Q: I want a small helical binder for the nucleoid-associated protein IPV69_06990, from Bacteria. What chemical problem does the site pose? Here are the two chains I start from.
Target: MPAMLAKARELQEKMKTMQEELVRRTVTAEAGGGMVEATCNGKMELVKLRIDKSKVDPNDTELIEDLTVAAVHAAQVKAANMAKAEMERIAGSLGLPPGVLPGM
Starting binder: SEEAFRRHAERLVREADEATDDPNEQLLALVLIAIRLAAEHPGISLERLREFVEERAAELRRKLPPEYAGSVDRNRDVAKDIVEQLR

The predicted pose of the binder on its target:
């Protein structure tokens, strides 16, 4: 029982550290062949959006909006997968079964 | 014109507030509203667009749970940058 409590505390500390590090990691996705590029951090938060005016008419509002939603969604999926991979790595390092971590 | 811009901005904000209570959707909506206003009101200055973004971000900071304060700040900055890219 004391060894299990020590592992639980170590898990909590590793998860906290991981969450803090995920904010600093980024992933990028694009839509429309690079017309819009979205960058998210590991917590699925948008941190940058870029429109390539050489590829898209800046007045084509509907296209830009659609591509922005698509690019942000794709970046968020990548961020979720990155966070999931980090949770699995932490669980593995502590000898825990896959999928035992919160939000997994 | 400033009057047309203000009416459009108020309509878009109202539509976003009526469509969702989800903080992440509201934050993306801030960015999308900024894009539309910048594109559809070419006579409105970059300074005025950024003022709108700051005002809406302040509203969201008061409205959304406190744990979203950092997200509001990031989306505010994204919106300010994207309106500059469109100018």

A: The site mixes grease and charge at close quarters. One part is a target strand, where Leu46, Val47, Leu49 and Ile51 sit among Glu45, Lys48 and Arg50. The other is a target helix offering Ile64, Val69 and Val72 beside Thr61, Glu65 and Thr68. A binder has to cover the oily residues without stranding the charged ones. Everything here, structures and outcomes alike, is computed; no assay stands behind it, and whether any of these designs really binds is unknown.

In the starting model, two binder helices do the work. On helix 2, Leu32 covers Glu65, Thr68 and Val69, Ile35 meets Ile64, and Arg36 pairs with Glu65 while resting on Thr61. On helix 4, Ser71 and Arg74 reach Glu45, Val78 covers Leu46 and Val47, Ile82 covers Leu49 and Ile51, Gln85 hydrogen-bonds along the strand, and Leu86 sits on Ile51 and Pro58.

Q: Trial 1 is I35W + E40H, both on helix 2. Would the pair tighten or loosen the predicted grip on the target?

A: Loosen it, by a wide margin in the prediction. The parent's Ile35 sits against target Ile64, and Glu40 only grazes Thr61. With both mutations the modelled complex has no reliable placement, so no new contacts can be read. Trp may simply be too big for Ile35's place, but the pair can't be separated. The parent stays.

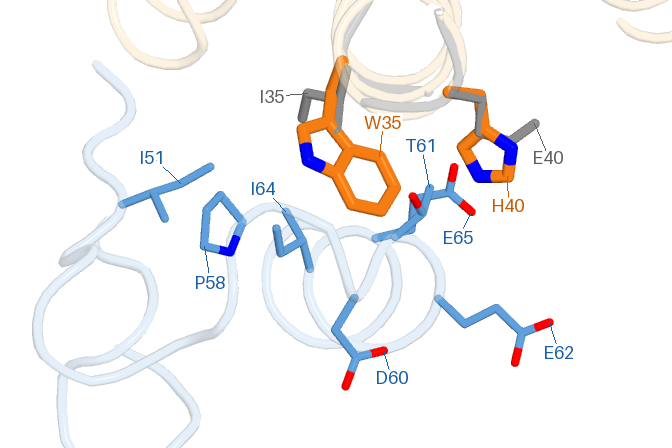
Close-up of I35W + E40H laid onto the parent's pose, old side chains gray, new ones orange and target residues blue, including Ile51, Thr61, Ile64 and Glu65. The close-ups each come from a single predicted structure, whose polar contacts are dashed; the description keeps to bonds found in a majority of the models.

Q: I only have budget for variants predicted to improve binding. Does trial 2, N75H + I82L on helix 4, qualify?

A: It doesn't; predicted binding falls sharply. In the parent, Asn75 lightly touches target Leu46 and Ile82 covers Leu49 and Ile51. The variant's pose can't be trusted. Leu is as oily as Ile but differently branched, so shape may matter at 82, though His75 could equally be to blame. Neither mutation is kept.

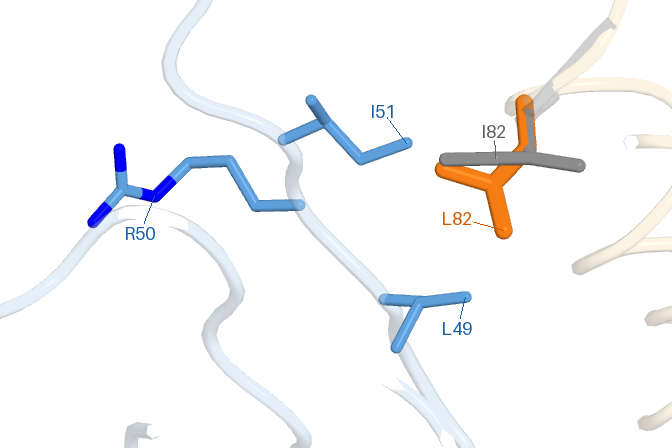
Close-up of I82L laid onto the parent's pose, with target residues Leu49, Arg50 and Ile51.

Q: Trial 3 is V31I + I35T on helix 2. Is predicted binding lost with it?

A: Yes, it declines steeply in the model. Val31 sits at the fringe of Leu46 and Leu49, while Ile35 packs against Ile64. The mutated pair gives no dependable complex. A likely contributor is Thr35, which puts a polar group where an oily one faced Ile64, but V31I came along too. The parent is unchanged.

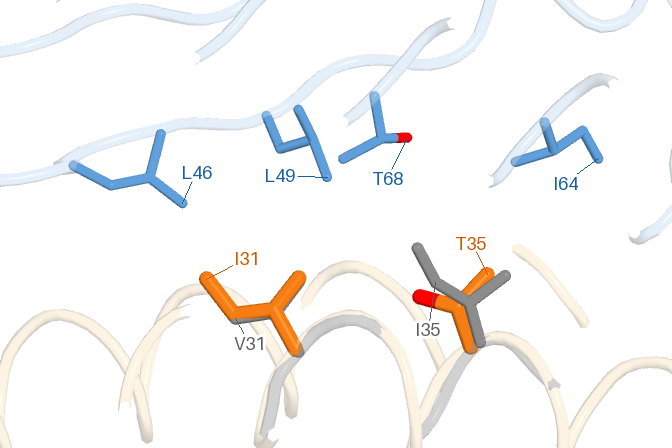
Close-up of V31I + I35T laid onto the parent's pose, with target residues Leu46, Leu49, Ile64 and Thr68.

Q: Trial 4 is I82W + L86I, at neighboring contact points on helix 4. Is the variant predicted to bind the target more strongly?

A: No, it appears to bind far more weakly. Ile82 lies on target Leu49 and Ile51, and Leu86 on Ile51 and Pro58, so both mutations disturb the cover over Ile51. The interface can't be modelled with confidence afterwards. Trp's bulk is a plausible cause, unproven because L86I changes at the same time. The parent carries on.

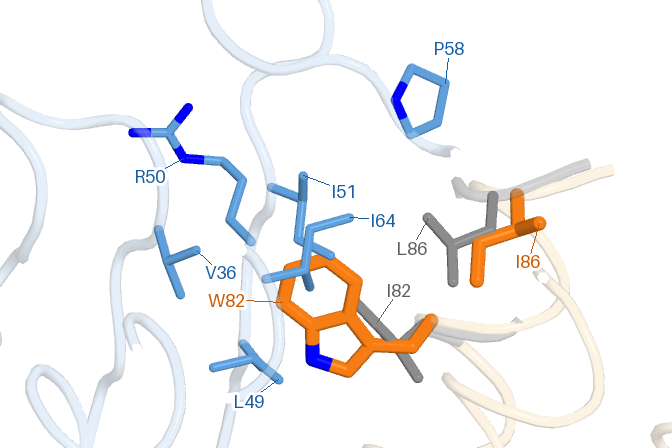
Close-up of I82W + L86I laid onto the parent's pose, with target residues including Leu49, Ile51, Pro58 and Ile64.

Q: Trial 5 is E40I on helix 2 with D81E on helix 4. Would that tighten or loosen the predicted grip?

A: Loosen it, and heavily, according to the prediction. Both parent residues are marginal: Glu40 brushes target Thr61, and Asp81 brushes Leu49. No trustworthy pose remains. E40I gives up a charged, polar group beside a polar Thr, which may hurt, while D81E keeps its charge and only lengthens the side chain. The two effects stay tangled, and the parent stands.

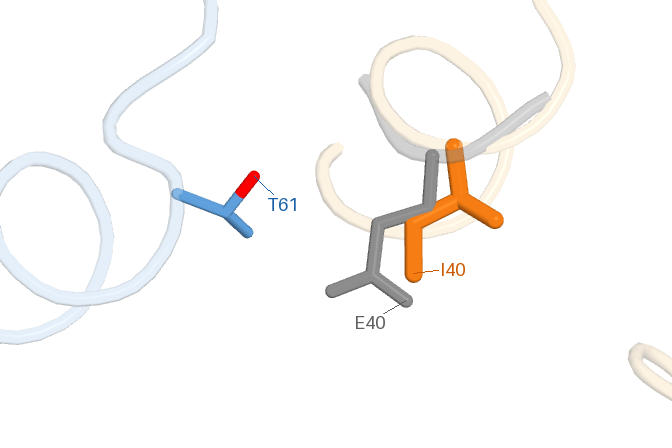
Close-up of E40I, with target residue Thr61.

Q: Trial 6 is a single mutation, N75F, on helix 4. With budget only for predicted gains, does it qualify?

A: It doesn't; predicted binding drops a long way. Asn75 makes just a light touch on target Leu46, so Phe might look like a way to add oily contact. Instead the computed complex loses its definition. Phe is much larger than Asn, and crowding is a reasonable inference. Asn75 remains in the parent.

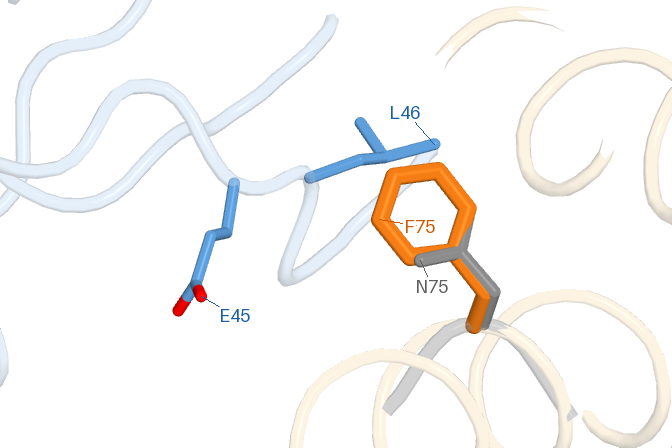
Close-up of N75F laid onto the parent's pose, with target residues Glu45 and Leu46.

Q: Trial 7 is L28I + L86I, one Leu-to-Ile swap on each binding helix. Is predicted binding lost?

A: Yes, with a large predicted decline. Leu28 skims target Val72, and Leu86 rests on Ile51 and Pro58. After the swaps the model offers no firm pose. Size and oiliness hardly change, so the shape of the side chain is the remaining suspect, at one position or both. The parent keeps both Leu residues.

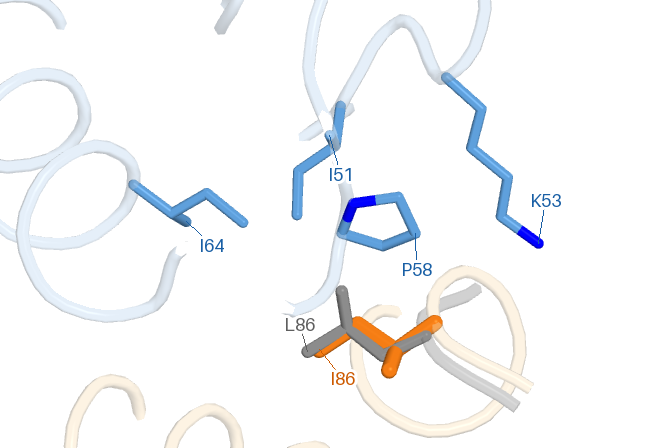
Close-up of L86I, with target residues Ile51, Lys53, Pro58 and Ile64.

Q: Trial 8 is L32A on helix 2 with Q85R on helix 4. Is this variant predicted to bind more strongly?

A: No, it appears much weaker. Leu32 covers target Glu65, Thr68 and Val69. The side chain of Gln85 hydrogen-bonds to the backbone of Leu49 and Ile51, and its own backbone bonds to Lys53. None of this can be confirmed in the variant. Ala leaves little to cover the helix, and Arg brings positive charge near Lys53; either could matter. The parent is retained.

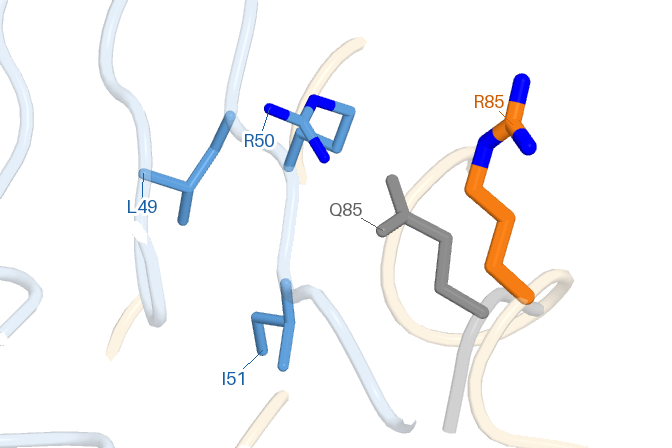
Close-up of Q85R laid onto the parent's pose, with target residues Leu49, Arg50 and Ile51.

Q: Trial 9 is R74H on helix 4, on its own. Would it tighten or loosen the predicted grip?

A: Tighten it, by a large predicted margin. Arg74 forms a salt bridge with target Glu45. His74 hydrogen-bonds to Glu45 instead and also packs on Glu45 and Val47, while the binder's Val78 gains contact with Lys48. A plausible reading is that the aromatic ring suits a spot where an acid sits beside an oily residue. R74H is carried forward into the new parent.

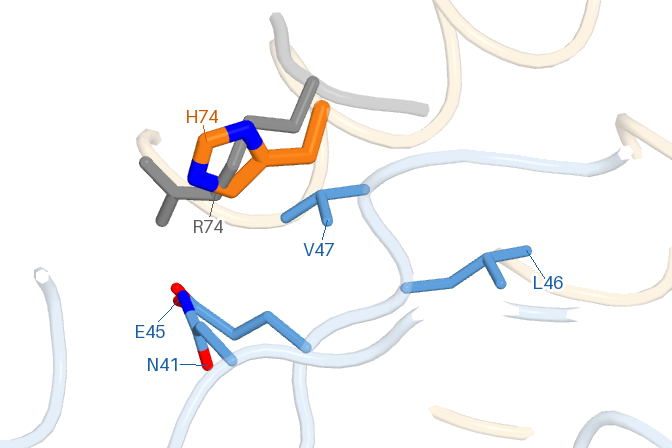
Close-up of R74H, with target residues Asn41, Glu45, Leu46 and Val47.

Q: On the parent with His74, trial 10 is I35M, on helix 2. Does it qualify as a predicted improvement?

A: It doesn't; predicted binding goes down badly. Ile35 packs against target Ile64, and with Met there the modelled interface is no longer reliable. Met is also oily, so oiliness alone doesn't seem to be enough; its longer, unbranched shape may fit poorly. This time no partner mutation clouds the result. Ile35 stays.

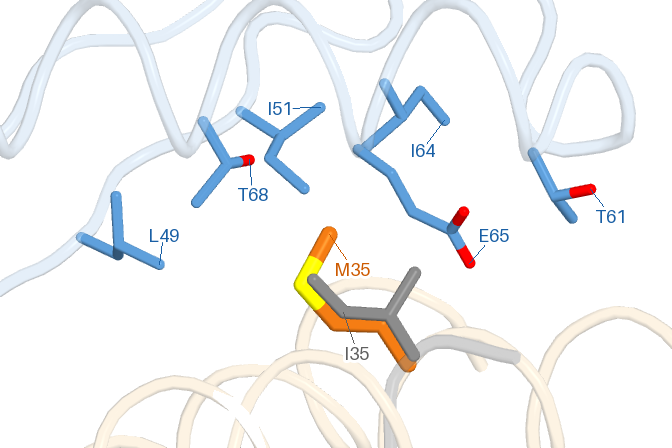
Close-up of I35M, with target residues including Ile51, Thr61, Ile64 and Glu65.

Q: Trial 11 is Q85R + L86A, side by side near the end of helix 4. Is predicted binding lost?

A: Yes, it declines severely in the prediction. Gln85 holds the backbone of target Leu49 and Ile51 and bonds to Lys53 through its own backbone, while Leu86 covers Ile51. The variant has no settled pose. Ala86 removes most of an oily side chain, and Arg85 adds positive charge near Lys53, so both are candidates. The parent is kept.

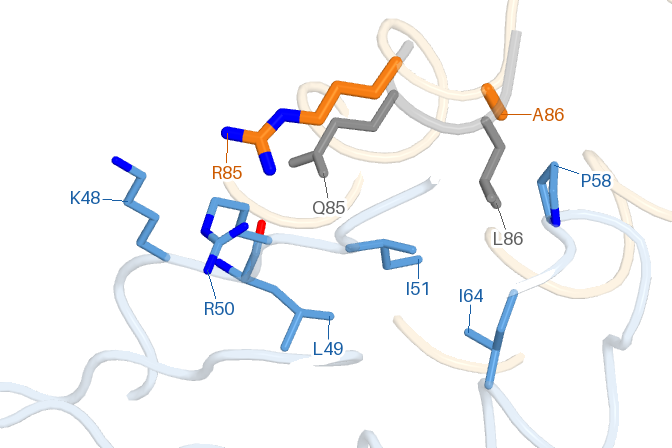
Close-up of Q85R + L86A laid onto the parent's pose, with target residues including Leu49, Arg50, Ile51 and Pro58.

Q: Trial 12 is I82V + V83A on helix 4, trimming two oily side chains. Is it predicted to bind the target more strongly?

A: Yes, it appears stronger, a plain gain rather than a huge one. The contacts don't explain it. Val82 keeps target Ile51 but gives up Leu49, and residue 83 has no steady target contact before or after. Elsewhere, Arg36 stops packing on Thr61 and His74 loses its hydrogen bond to Glu45. Credit belongs to the pair, and both mutations join the parent.

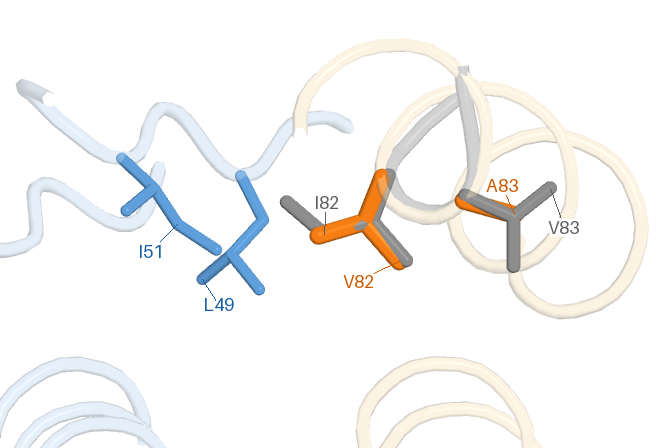
Close-up of I82V + V83A, with target residues Leu49 and Ile51.

Q: The parent now has His74, Val82 and Ala83. Trial 13 is H8Q on helix 1 with I33K on helix 2. Does it tighten or loosen the predicted grip?

A: Loosen it, by a wide computed margin. Neither His8 nor Ile33 steadily contacts the target, yet the variant's complex can't be placed with confidence. Lost contacts therefore offer no explanation. Lys33 swaps an oily residue for a charged one, which might disturb the binder itself, but H8Q is present as well. The parent stands.

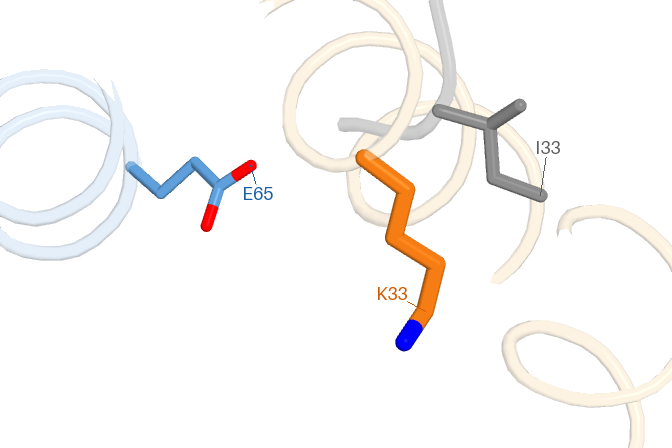
Close-up of I33K laid onto the parent's pose, with target residue Glu65.

Q: Trial 14 is I35L + R36I, adjacent on helix 2. Does it qualify for a budget reserved for predicted gains?

A: It doesn't; predicted binding falls steeply. The parent has Ile35 on target Ile64 and Arg36 in a salt bridge with Glu65. The new pose is too uncertain to read. R36I removes the positive charge that answers Glu65, a likely cost, though I35L may share the blame. Neither is adopted.

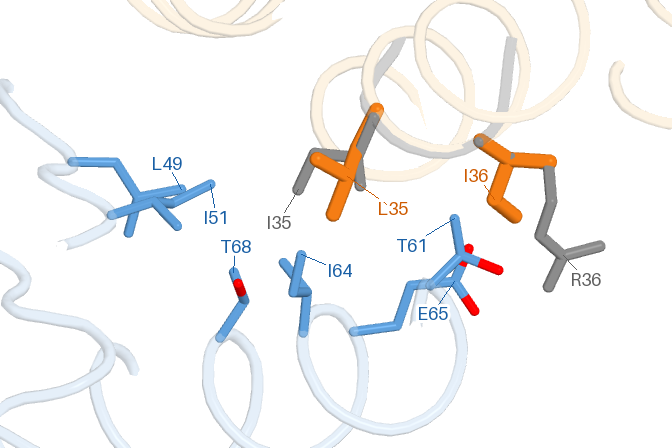
Close-up of I35L + R36I laid onto the parent's pose, with target residues including Ile64, Glu65 and Thr68.

Q: Trial 15 is I33K by itself. Is predicted binding lost?

A: Yes, with a large predicted decline. So I33K is damaging even without H8Q. Ile33 makes no steady contact with the target, so the interface doesn't show why. The charge may upset packing inside the binder, but that is a guess. Ile33 stays in the parent.

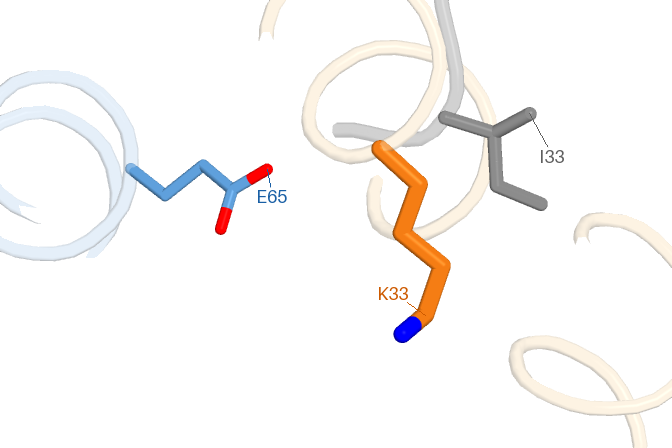
Close-up of I33K laid onto the parent's pose, with target residue Glu65.

Q: Trial 16 is V78T, in the middle of helix 4's contact face. Is it predicted to bind more strongly?

A: No, it appears far weaker. Val78 packs on target Leu46, Val47 and Lys48. Thr78 keeps Leu46 and Lys48 and hydrogen-bonds to the backbone of Val47, while Leu32 loses Val69 on the other helix. Thr is close to Val in size but polar, so the cost probably lies in placing that polarity among oily neighbors. Val78 is retained.

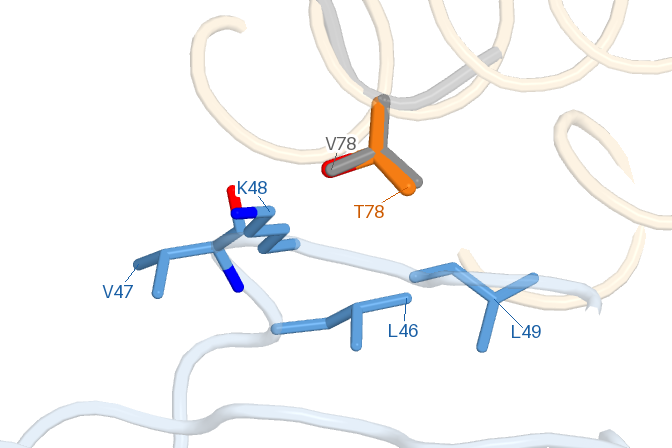
Close-up of V78T, with target residues Leu46, Val47, Lys48 and Leu49.

Q: Trial 17 is Q26L on helix 2, polar to oily. Would it tighten or loosen the predicted grip?

A: Neither, likely; the prediction is about level with the parent. Residue 26 has no steady target contact as Gln or as Leu, which fits a flat result. Leu32 does lose its contact with target Val69, so that loss alone need not be costly. With no gain to bank, the parent keeps Gln26.

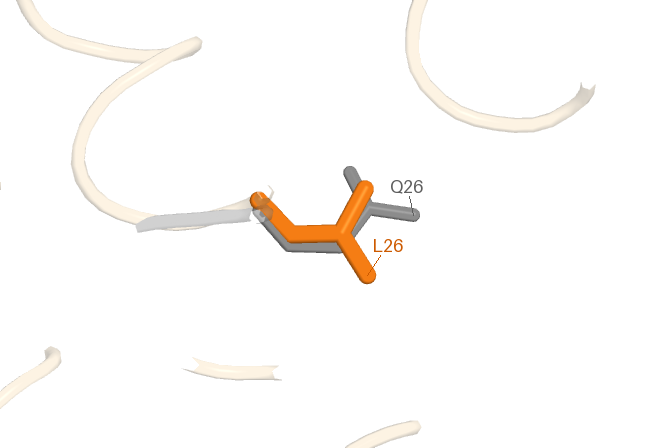
Close-up of Q26L, with no target residue close enough to be drawn.

Q: Trial 18 is V31Y on helix 2. Does it qualify as a predicted improvement?

A: It doesn't; predicted binding drops heavily. Val31 only skirts target Leu46 and Leu49, and Tyr in its place leaves the model without a dependable pose. Tyr is far bulkier, and there may be no room for it between the helix and the strand. Val31 stays.

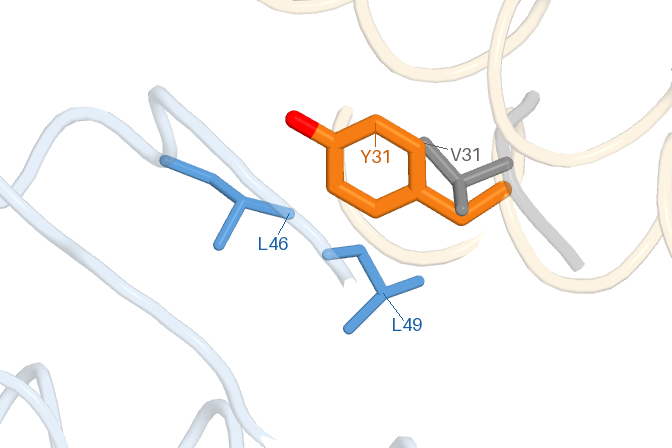
Close-up of V31Y, with target residues Leu46 and Leu49.

Q: Trial 19 is V78I, which adds a single carbon at position 78. Is predicted binding lost?

A: Yes, it declines by a large predicted margin, even though Ile78 still packs on target Leu46, Val47 and Lys48 and the binder's Val82 gains Leu49. Leu32 loses Val69, but Q26L shows the same loss at no predicted cost. The contact list doesn't account for the drop; a tight fit around Val78 is one possibility. The parent is unchanged.

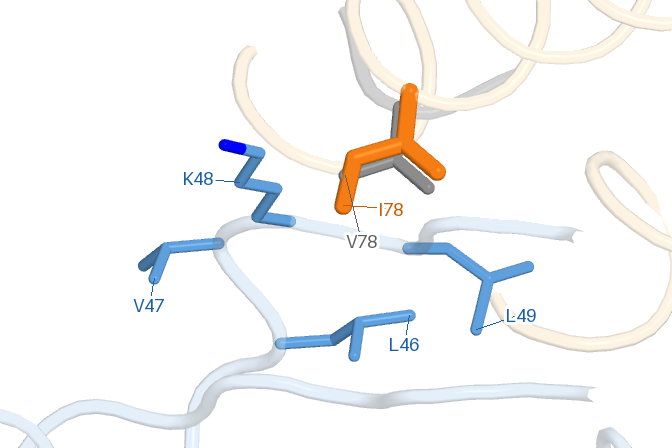
Close-up of V78I, with target residues Leu46, Val47, Lys48 and Leu49.

Q: Which design is the best after all these trials, and what does this target want from a binder?

A: The best is the parent carrying R74H + I82V + V83A, predicted to bind far more strongly than the starting design.
Best design: SEEAFRRHAERLVREADEATDDPNEQLLALVLIAIRLAAEHPGISLERLREFVEERAAELRRKLPPEYAGSVDHNRDVAKDVAEQLR

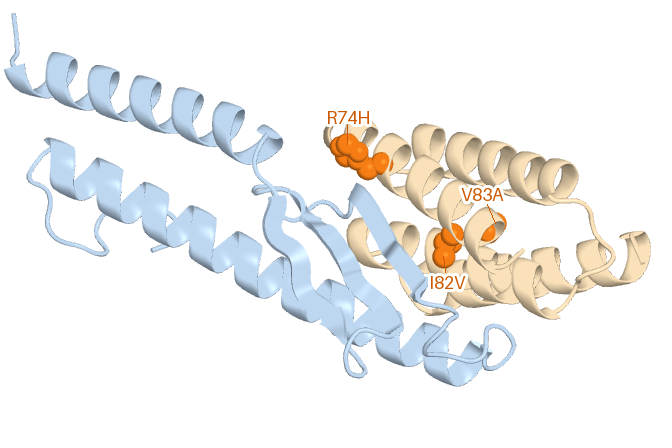
The whole final complex, target pale blue and binder pale orange, with the side chains that differ from the start as orange spheres.

A: The predictions favor two binder helices with closely fitted, mostly modest side chains. On helix 2, Leu32 covers target Glu65, Thr68 and Val69, Ile35 meets Ile64, Arg36 pairs with Glu65, and Glu40 hydrogen-bonds to Thr61. Ile is the best supported choice at 35: Met fails alone, and Trp, Thr and Leu fail in company. An oily residue is also favored at 33, although it never steadily touches the target, because Lys fails there alone.

On helix 4, His74 is the clearest gain, resting on Glu45 and Val47 while Ser71 hydrogen-bonds to Glu45. Val78 should stay Val, since both a polar look-alike and a slightly larger oily residue are predicted to do much worse. Val82 over Ile51 is favored together with Ala83, but their shares are unknown. Gln85, which grips the strand's backbone, and Leu86, on Ile51 and Pro58, look worth keeping, with more doubt, because their replacements were only tried in pairs.

What to avoid is bulk at the edges: Phe at 75 and Tyr at 31 each fail alone. Take care, too, with positive charge at 85 and with removing the charges at 36 and 40, where the evidence again comes from pairs. The broader lesson is that counting contacts isn't enough: V78I keeps its own and is still predicted to lose badly, while I82V + V83A gives some up and is predicted to gain.